Changing a Minibinder One Residue at a Time Against a Cyanovirin-N Domain-Containing Protein

The target was a cyanovirin-N domain-containing protein from Sordariomycetes.

Target sequence: MKSLTAVALLAASANVLAASDFSVTCIDEAVDPKTQVLTANCDTGDGKGTLKATSLDLDDCFAYTDNKIVLSRRGNFSQFCDDCHLYYLPDPYWPRLLAWVNCTCIGAADEVAVNIDWGIENNFGTLRC

Starting binder sequence: QDLIDEFKKAKNVEELKKLGKEYMEEFQKEEGLKISEGLFKAWLDILVDYYEEYLEEQKEEQQ

Folding the sequences together gives this model.
Amino acid sequence: MKSLTAVALLAASANVLAASDFSVTCIDEAVDPKTQVLTANCDTGDGKGTLKATSLDLDDCFAYTDNKIVLSRRGNFSQFCDDCHLYYLPDPYWPRLLAWVNCTCIGAADEVAVNIDWGIENNFGTLRC
Amino acid sequence: QDLIDEFKKAKNVEELKKLGKEYMEEFQKEEGLKISEGLFKAWLDILVDYYEEYLEEQKEEQQ
Repeated sequence: MKSLTAVALLAASANVLAASDFSVTCIDEAVDPKTQVLTANCDTGDGKGTLKATSLDLDDCFAYTDNKIVLSRRGNFSQFCDDCHLYYLPDPYWPRLLAWVNCTCIGAADEVAVNIDWGIENNFGTLRC
Repeated sequence: QDLIDEFKKAKNVEELKKLGKEYMEEFQKEEGLKISEGLFKAWLDILVDYYEEYLEEQKEEQQ
């Protein structure tokens, strides 16, 4: 097994390569349960800790298919899902939390959830997928 | 303490799911959180996926 130190070094390098993990460099994250718009204050990467208010319509990022919310550009999942709420749950790789949304969706017996942290990045203060 | 260290102790996927359930129950108590069955299962699915990748890496390292 590779050490946690070696994995940490790869993760530091991956900050440039990752198109994900927005919650690492953003605070005050919220999802509007009626519009499914994600808002946050995100680090601009200027080295001074400057934060930029930014928003992202999750309909641009996710679709609802087979009773699951999946990453899909302009997927418009809100046609079938609403009442989405943001949760932070443990990451299997690192001692940190990942952002999830959990919604009510047509045709599903239970609420439907997706890990949004692995689909959304902070690009120099702007949320994008 | 670390989720990954607990999961390395599992001998198979069934034991991993049991450890994951116990971990999430404790996490919910500590955080004062109650999550839906759907959210728990989706979270558990990513743990299982990660664990299966870990098992594949262990096999390659032991060749």

The structures and effects below were all computed: each effect comes from how a structure prediction model scored the interface, and no experiment has confirmed any of them.

The first mutant carried the change Ile4→Pro in the binder, and it underperformed the starting design in silico. Residue 4 lies in helix 1, near the start of the chain. The original isoleucine made only marginal contact with Pro92 and Tyr93 of the target, whereas the proline packed against both. In exchange, the binder's neighboring Leu3 lost its packing on Pro92. Proline's rigid ring restricts the backbone, which may have cost more than the new contact returned. The starting design remained the baseline.

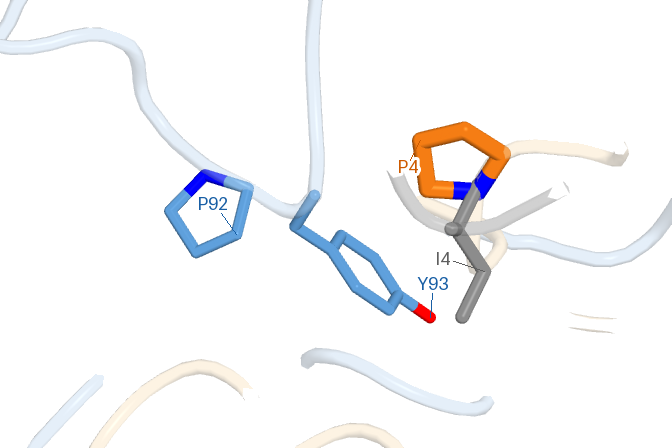
Close-up of Ile4→Pro with target residues Pro92 and Tyr93; the old side chain is gray, the new one orange and the target's residues blue. Dashes in these pictures mark polar contacts in a single prediction; the text follows the consensus of the predictions, so the two can differ.

The next mutant carried Ile46→Glu, in helix 3 of the binder, and the change was predicted to be harmless, with a result about level with the baseline. Ile46 had packed on the target's Pro92, Trp100 and Trp118. Glu46 kept the packing on Trp100, added Asn115, and formed hydrogen bonds to Asn115 and Trp118. Binder residue Tyr50 also gained a hydrogen bond to Trp118, while binder residues Phe27 and Ile35 both lost packing on the target's Leu89. The new polar contacts probably offset the lost hydrophobic ones. The baseline did not change.

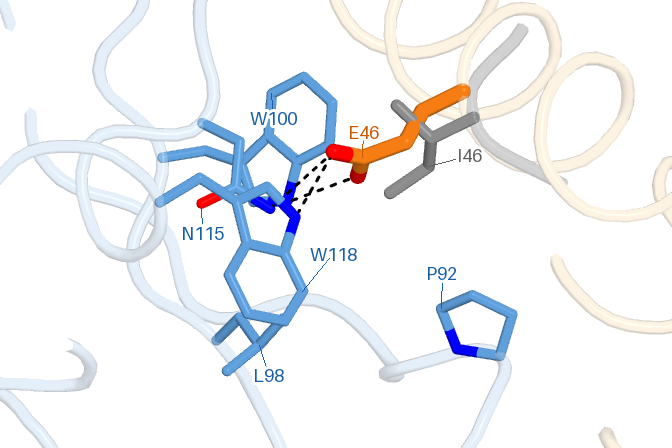
Close-up of Ile46→Glu with target residues Pro92, Trp100, Asn115 and Trp118.

In the next mutant the change was Tyr50→Phe, also in helix 3, and it outperformed the baseline in silico. Both side chains packed on the target's Pro92 and Tyr93, so the aromatic contact survived intact. Elsewhere, the binder's Ile4 gained packing on the target's Trp94. The two residues differ only by a hydroxyl group, and the tyrosine's had no hydrogen bond to the target in the baseline model. Removing a polar group that was buried without a partner is a plausible reason for the gain. Phe50 was carried forward into the new baseline.

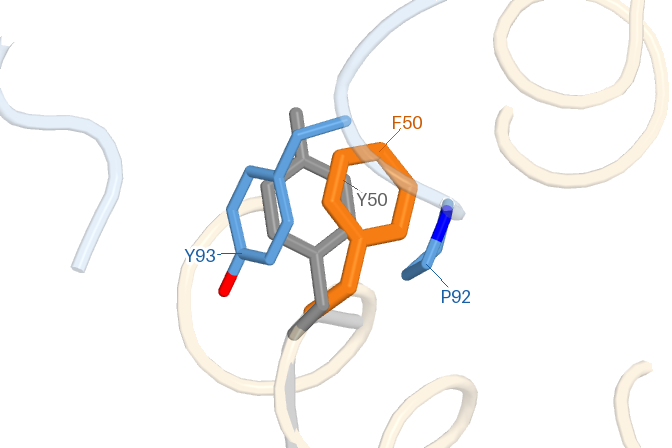
Close-up of Tyr50→Phe with target residues Pro92 and Tyr93.

Phe27→Leu came next, in helix 2, and this mutant was a poorer predicted binder than the baseline. Phe27 had packed on three target residues, Leu89, Pro90 and Leu97. Leu27 made only slight contact with Leu89, and the binder's Ile35 lost its own packing on that same residue. Leucine is still hydrophobic, so the loss probably reflects its smaller size and the missing aromatic ring. Phenylalanine stayed in place.

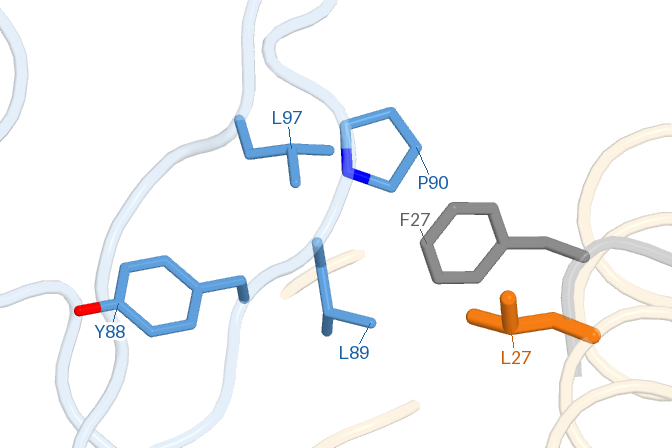
Close-up of Phe27→Leu with target residues Leu89, Pro90 and Leu97.

The change Leu39→Ile, in helix 3, followed, and its predicted effect was strongly negative. In the baseline, Leu39 packed on five target residues: Tyr87, Leu89, Trp100, Asn102 and Ala113. With isoleucine the model gave no placement that could be trusted, so there were no new contacts to compare. Leucine and isoleucine match in size and polarity, which suggests that the shape of the side chain mattered here. Leu39 was kept.

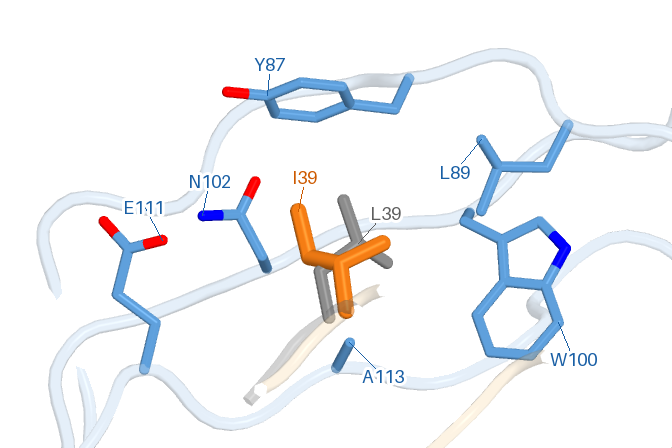
Close-up of Leu39→Ile with target residues Tyr87, Leu89, Trp100, Asn102 and Ala113.

Ile4→Pro was then tried again, this time on the baseline containing Phe50, and it was predicted to be very harmful. By now Ile4 packed on the target's Pro92, Tyr93 and Trp94, and Pro4 held only Pro92. The whole predicted pose shifted as well. Binder residue Met24 gained packing on Pro90, but Ile35 lost both Tyr87 and Leu89, and Ile46 lost Pro92. The isoleucine had more contact to lose than in the first test, which may be why the same change did more damage. The baseline was unchanged.

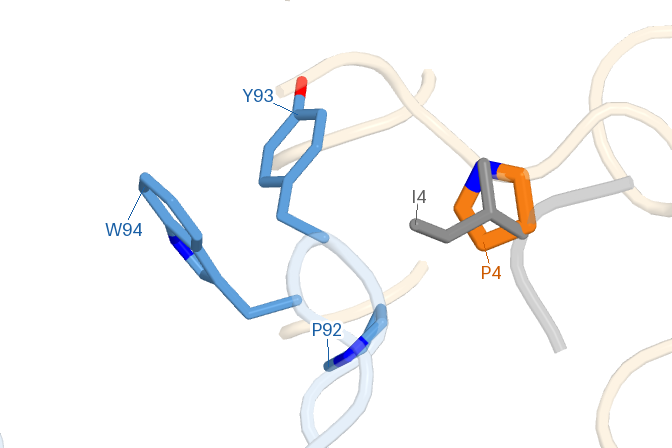
Close-up of Ile4→Pro on the later baseline, with target residues Pro92, Tyr93 and Trp94.

Another mutant at position 27 carried Phe27→Ala, and it underperformed the baseline in silico. Alanine kept no steady contact with the target, so the packing on Leu89, Pro90 and Leu97 disappeared. As with leucine at this position, the binder's Ile35 also lost its packing on Leu89. Alanine's side chain is a single methyl group, probably too small to fill the space the phenylalanine ring had occupied. Phe27 stayed.

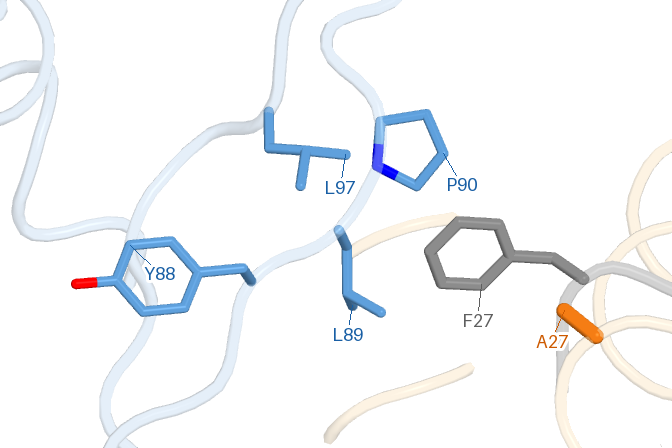
Close-up of Phe27→Ala with target residues Leu89, Pro90 and Leu97.

Position 46 was revisited with Ile46→Val, which turned out to be a poorer predicted binder than the baseline. Valine packed on the same three target residues as isoleucine: Pro92, Trp100 and Trp118. Around it, the binder's Ile35 lost packing on Leu89, and Ser36 exchanged its packing on Glu111 for a hydrogen bond to the same residue. The direct contacts therefore do not explain the drop. Valine is one carbon smaller and may simply have filled the site less well, without the hydrogen bonds that glutamate had offered there. Ile46 was retained.

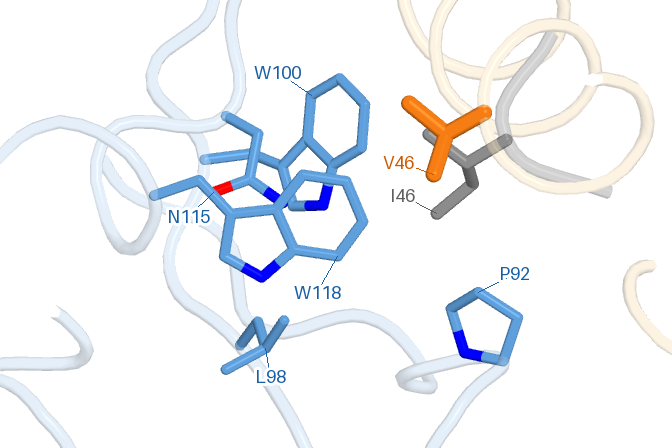
Close-up of Ile46→Val with target residues Pro92, Trp100, Asn115 and Trp118.

Next came Glu53→Asp, near the end of helix 3, and the model saw no real difference between this mutant and the baseline. Glu53 had both packed on the target's Tyr93 and hydrogen-bonded to it. Asp53 kept the hydrogen bond but lost the packing, as might be expected from a shorter side chain with the same charge. The surviving hydrogen bond may be why so little changed. Glutamate remained in the baseline.

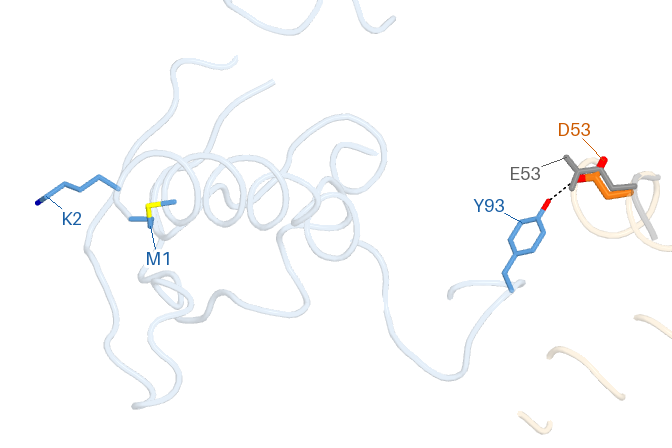
Close-up of Glu53→Asp with target residue Tyr93.

Leu39→Trp returned to the middle of helix 3, and the mutant fell far below the baseline as a predicted binder. As with isoleucine, no reliable placement emerged, so the contacts of Trp39 cannot be read. What was at stake was again the leucine's packing on Tyr87, Leu89, Trp100, Asn102 and Ala113 of the target. Tryptophan is much larger than leucine and probably did not fit the space available. Leu39 stayed.

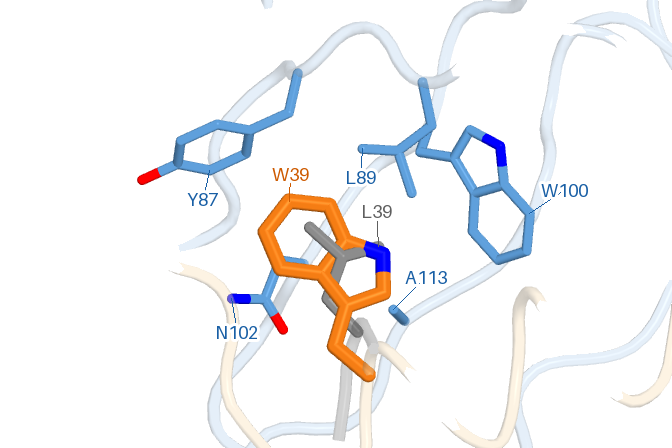
Close-up of Leu39→Trp with target residues Tyr87, Leu89, Trp100, Asn102 and Ala113.

A change in the loop before helix 3, Ile35→Val, was predicted to be harmful. Ile35 had packed on the target's Tyr87 and Leu89, while Val35 made only faint contact with Leu89. Two neighbors in the binder also lost ground: Ser36 no longer packed on Glu111, and Leu39 no longer packed on Asn102. Valine is just as nonpolar as isoleucine but smaller, so lost reach is the likeliest reason. The baseline kept Ile35.

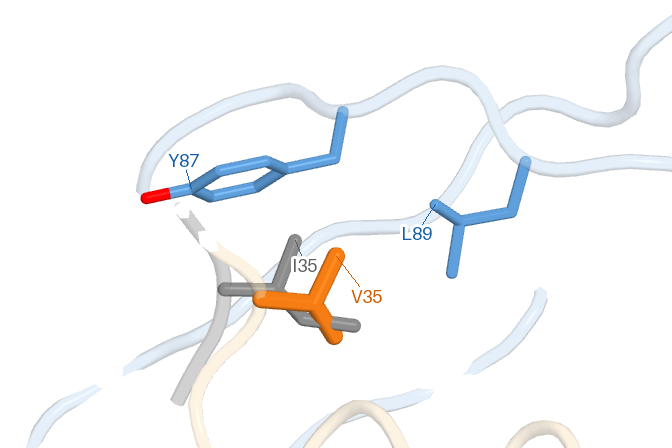
Close-up of Ile35→Val with target residues Tyr87 and Leu89.

With Leu47→Val, in helix 3, the predicted effect was positive, and the mutant beat the baseline. Leu47 had only grazed the target's Pro92 in that model, whereas Val47 packed on it. No other contact changed. The smaller side chain may have suited the space beside this proline better, although one firmer contact is a thin explanation. Val47 joined Phe50 in the new baseline.

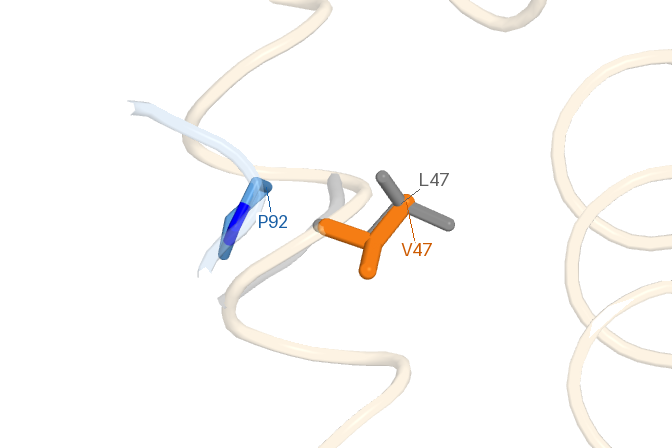
Close-up of Leu47→Val with target residue Pro92.

The mutant that followed carried Phe50→Glu, and its predicted effect was strongly negative. Phe50 had packed on the target's Pro92 and Tyr93. Glu50 still packed on Tyr93 and hydrogen-bonded to it, but it lost Pro92. Binder residues Leu3 and Phe7 gained packing on Pro92 and Met24 gained Pro90, while Ile4 lost Pro92 and Trp94 and Ser36 lost Glu111. Placing a charge where a nonpolar ring had sat probably cost more than the hydrogen bond gave back. Phe50 was kept.

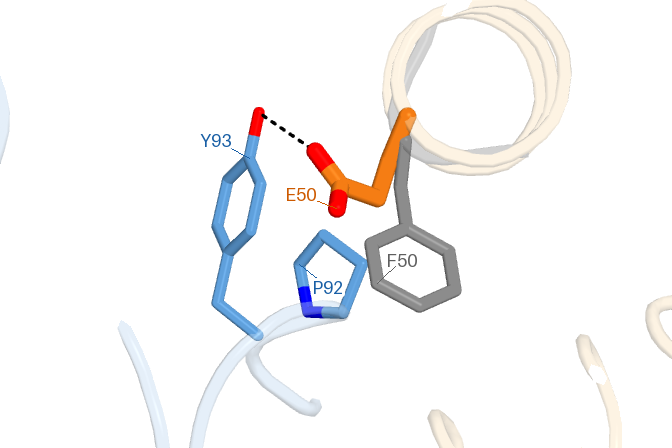
Close-up of Phe50→Glu with target residues Pro92 and Tyr93.

Leu33→Ile, in the loop before helix 3, was predicted to be harmless, its result close to the baseline's. Leu33 had packed on the target's Tyr87. Ile33 lost that contact and only lightly touched Leu89. Since the contact could go at so little predicted cost, it was probably a minor one. The baseline kept its leucine.

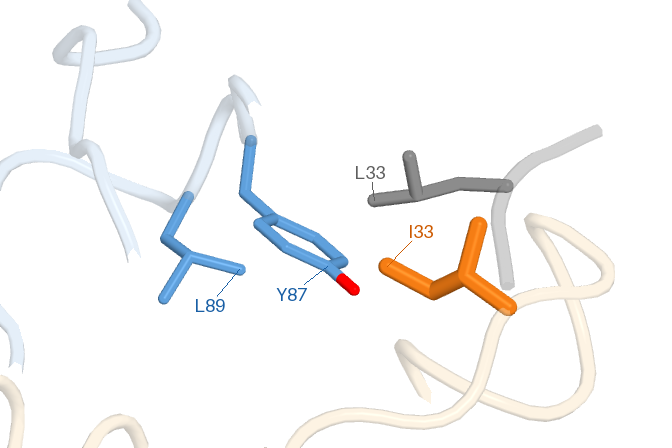
Close-up of Leu33→Ile with target residues Tyr87 and Leu89.

Ala42→Arg, in helix 3, gave a much poorer predicted binder. Ala42 had packed on the target's Trp100. Arg42 packed on Trp100 and also on Ala113, yet its positive charge sat close to the target's Lys68, which is positive too. Elsewhere, the binder's Ser36 lost packing on Glu111 and Glu53 lost packing on Tyr93. Repulsion between like charges, along with the bulk of arginine, probably outweighed the added contact. Alanine stayed.

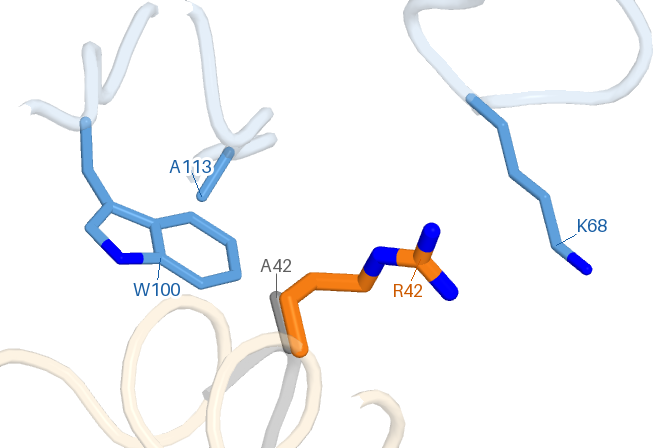
Close-up of Ala42→Arg with target residues Lys68, Trp100 and Ala113.

Trp43→Phe, one position along in helix 3, underperformed the baseline by a wide margin in silico. Trp43 had packed on the target's Leu89 and Trp100, and its side chain had hydrogen-bonded to the backbone of Pro90. No trustworthy placement was found with phenylalanine. Phenylalanine is aromatic but smaller, and its side chain cannot make that hydrogen bond, so either difference may have contributed. Trp43 was retained.

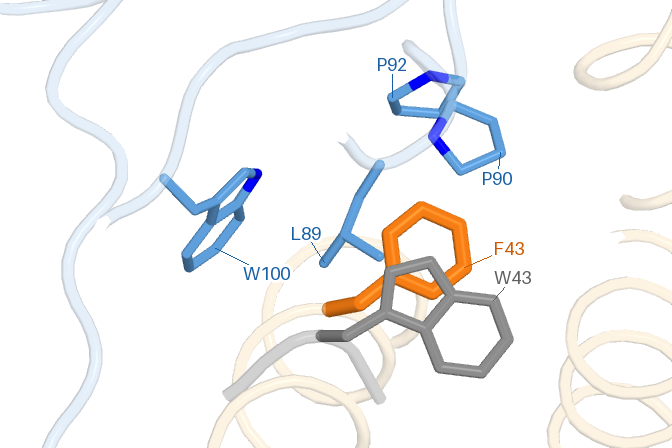
Close-up of Trp43→Phe with target residues Leu89, Pro90 and Trp100.

Another change at position 39, Leu39→Val, was predicted to be very harmful. This time the contacts could be read: Val39 still packed on the target's Asn102 and Ala113 but lost Tyr87, Leu89 and Trp100. The binder's Trp43 gained packing on Pro90, while Phe27 lost Leu89 and Ser36 lost both its hydrogen bond to Asn102 and its packing on Glu111. Valine is smaller than leucine and probably could not reach all of the residues leucine had touched. The baseline held.

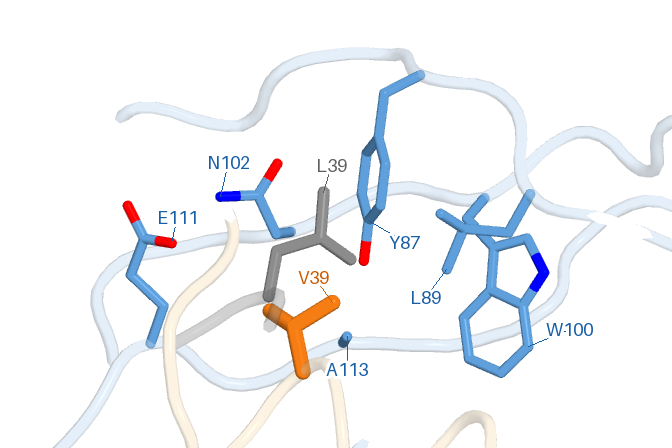
Close-up of Leu39→Val with target residues Tyr87, Leu89, Trp100, Asn102 and Ala113.

At position 4 in helix 1, Ile4→Ser made next to no predicted difference. Ile4 had packed on the target's Pro92, Tyr93 and Trp94, whereas Ser4 made only weak contact with the first two. A small polar residue was thus tolerated where proline had not been. This suggests that proline's harm came at least partly from its rigidity, and not only from lost packing. The baseline kept isoleucine.

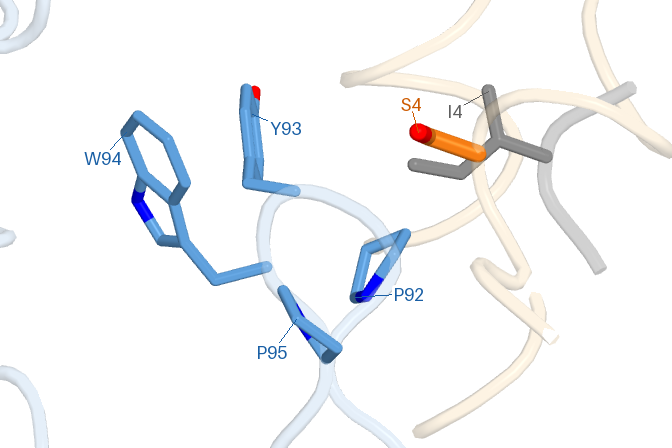
Close-up of Ile4→Ser with target residues Pro92, Tyr93 and Trp94.

Leu39→Pro was a poorer predicted binder than the baseline, though not by the wide margin seen with the other replacements at this position. Pro39 kept packing on the target's Ala113 and added Glu111, but lost Tyr87, Leu89, Trp100 and Asn102. Ser36 of the binder gave up its hydrogen bond to Asn102 and its packing on Glu111, then gained a hydrogen bond to Asp110. The backbones of the binder's Glu37 and Gly38 hydrogen-bonded to Asp110 as well. These new polar contacts may have softened the loss of hydrophobic packing. Leu39 remained.

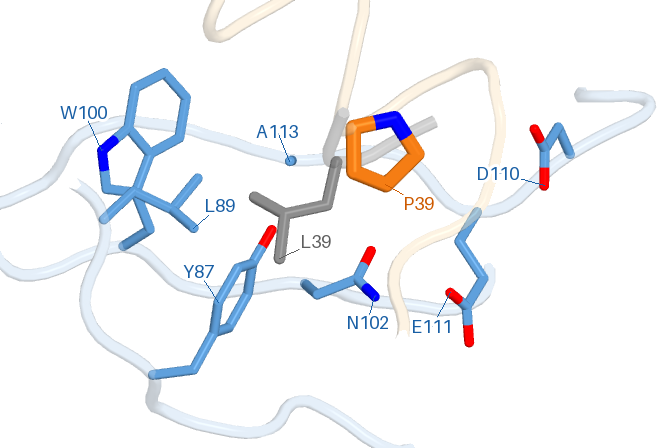
Close-up of Leu39→Pro with target residues Tyr87, Leu89, Trp100, Asn102, Asp110, Glu111 and Ala113.

The best design overall was therefore the baseline carrying Tyr50→Phe/Leu47→Val, which was predicted to be a far better binder than the starting design. Each change had been tested alone on the baseline of its time, so each has its own predicted gain.

Final binder sequence: QDLIDEFKKAKNVEELKKLGKEYMEEFQKEEGLKISEGLFKAWLDIVVDFYEEYLEEQKEEQQ

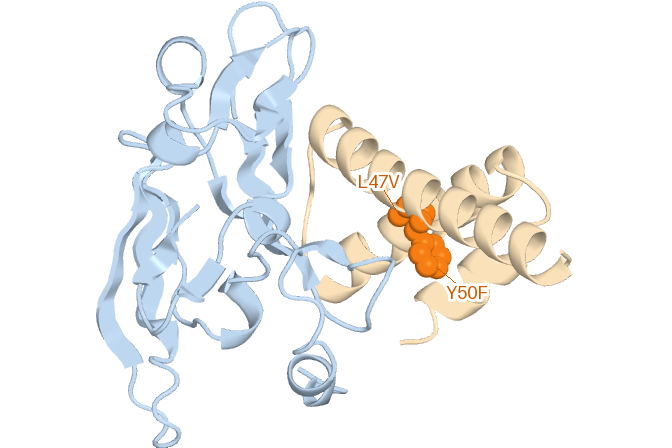
The whole final complex, with the target pale blue, the binder pale orange, and the side chains that differ from the start shown as orange spheres.

Taken together, the predictions favor a binder that lays a mostly nonpolar helix across the target's Tyr87, Leu89, Pro92, Trp100 and Trp118. Position 39 is the most demanding: leucine was preferred over isoleucine, valine, tryptophan and proline, so both size and shape seem to matter. Position 43 favors tryptophan, which combines broad packing with a hydrogen bond, although only phenylalanine was tried against it. Position 27 wants a large aromatic side chain for Leu89, Pro90 and Leu97, and position 35 wants isoleucine rather than the smaller valine.

Beside Pro92 and Tyr93, position 50 favors a ring without a hydroxyl and does poorly with a charge, while position 47 favors valine over leucine. Position 46 is less clear: isoleucine was preferred to valine, yet glutamate did about as well on an earlier baseline, apparently by swapping packing for hydrogen bonds. Positions 4, 33 and 53 tolerated the modest changes to serine, isoleucine and aspartate, so they look like places with some freedom.

The predictions also suggest what to avoid: proline at position 4, smaller side chains at positions 27 and 35, and a bulky positive charge at position 42, close to the target's Lys68. A final lesson is that gaining a contact is not enough. Several mutants touched new target residues and were still predicted to bind less well, so a new contact has to be weighed against the packing, charge balance and backbone freedom given up for it.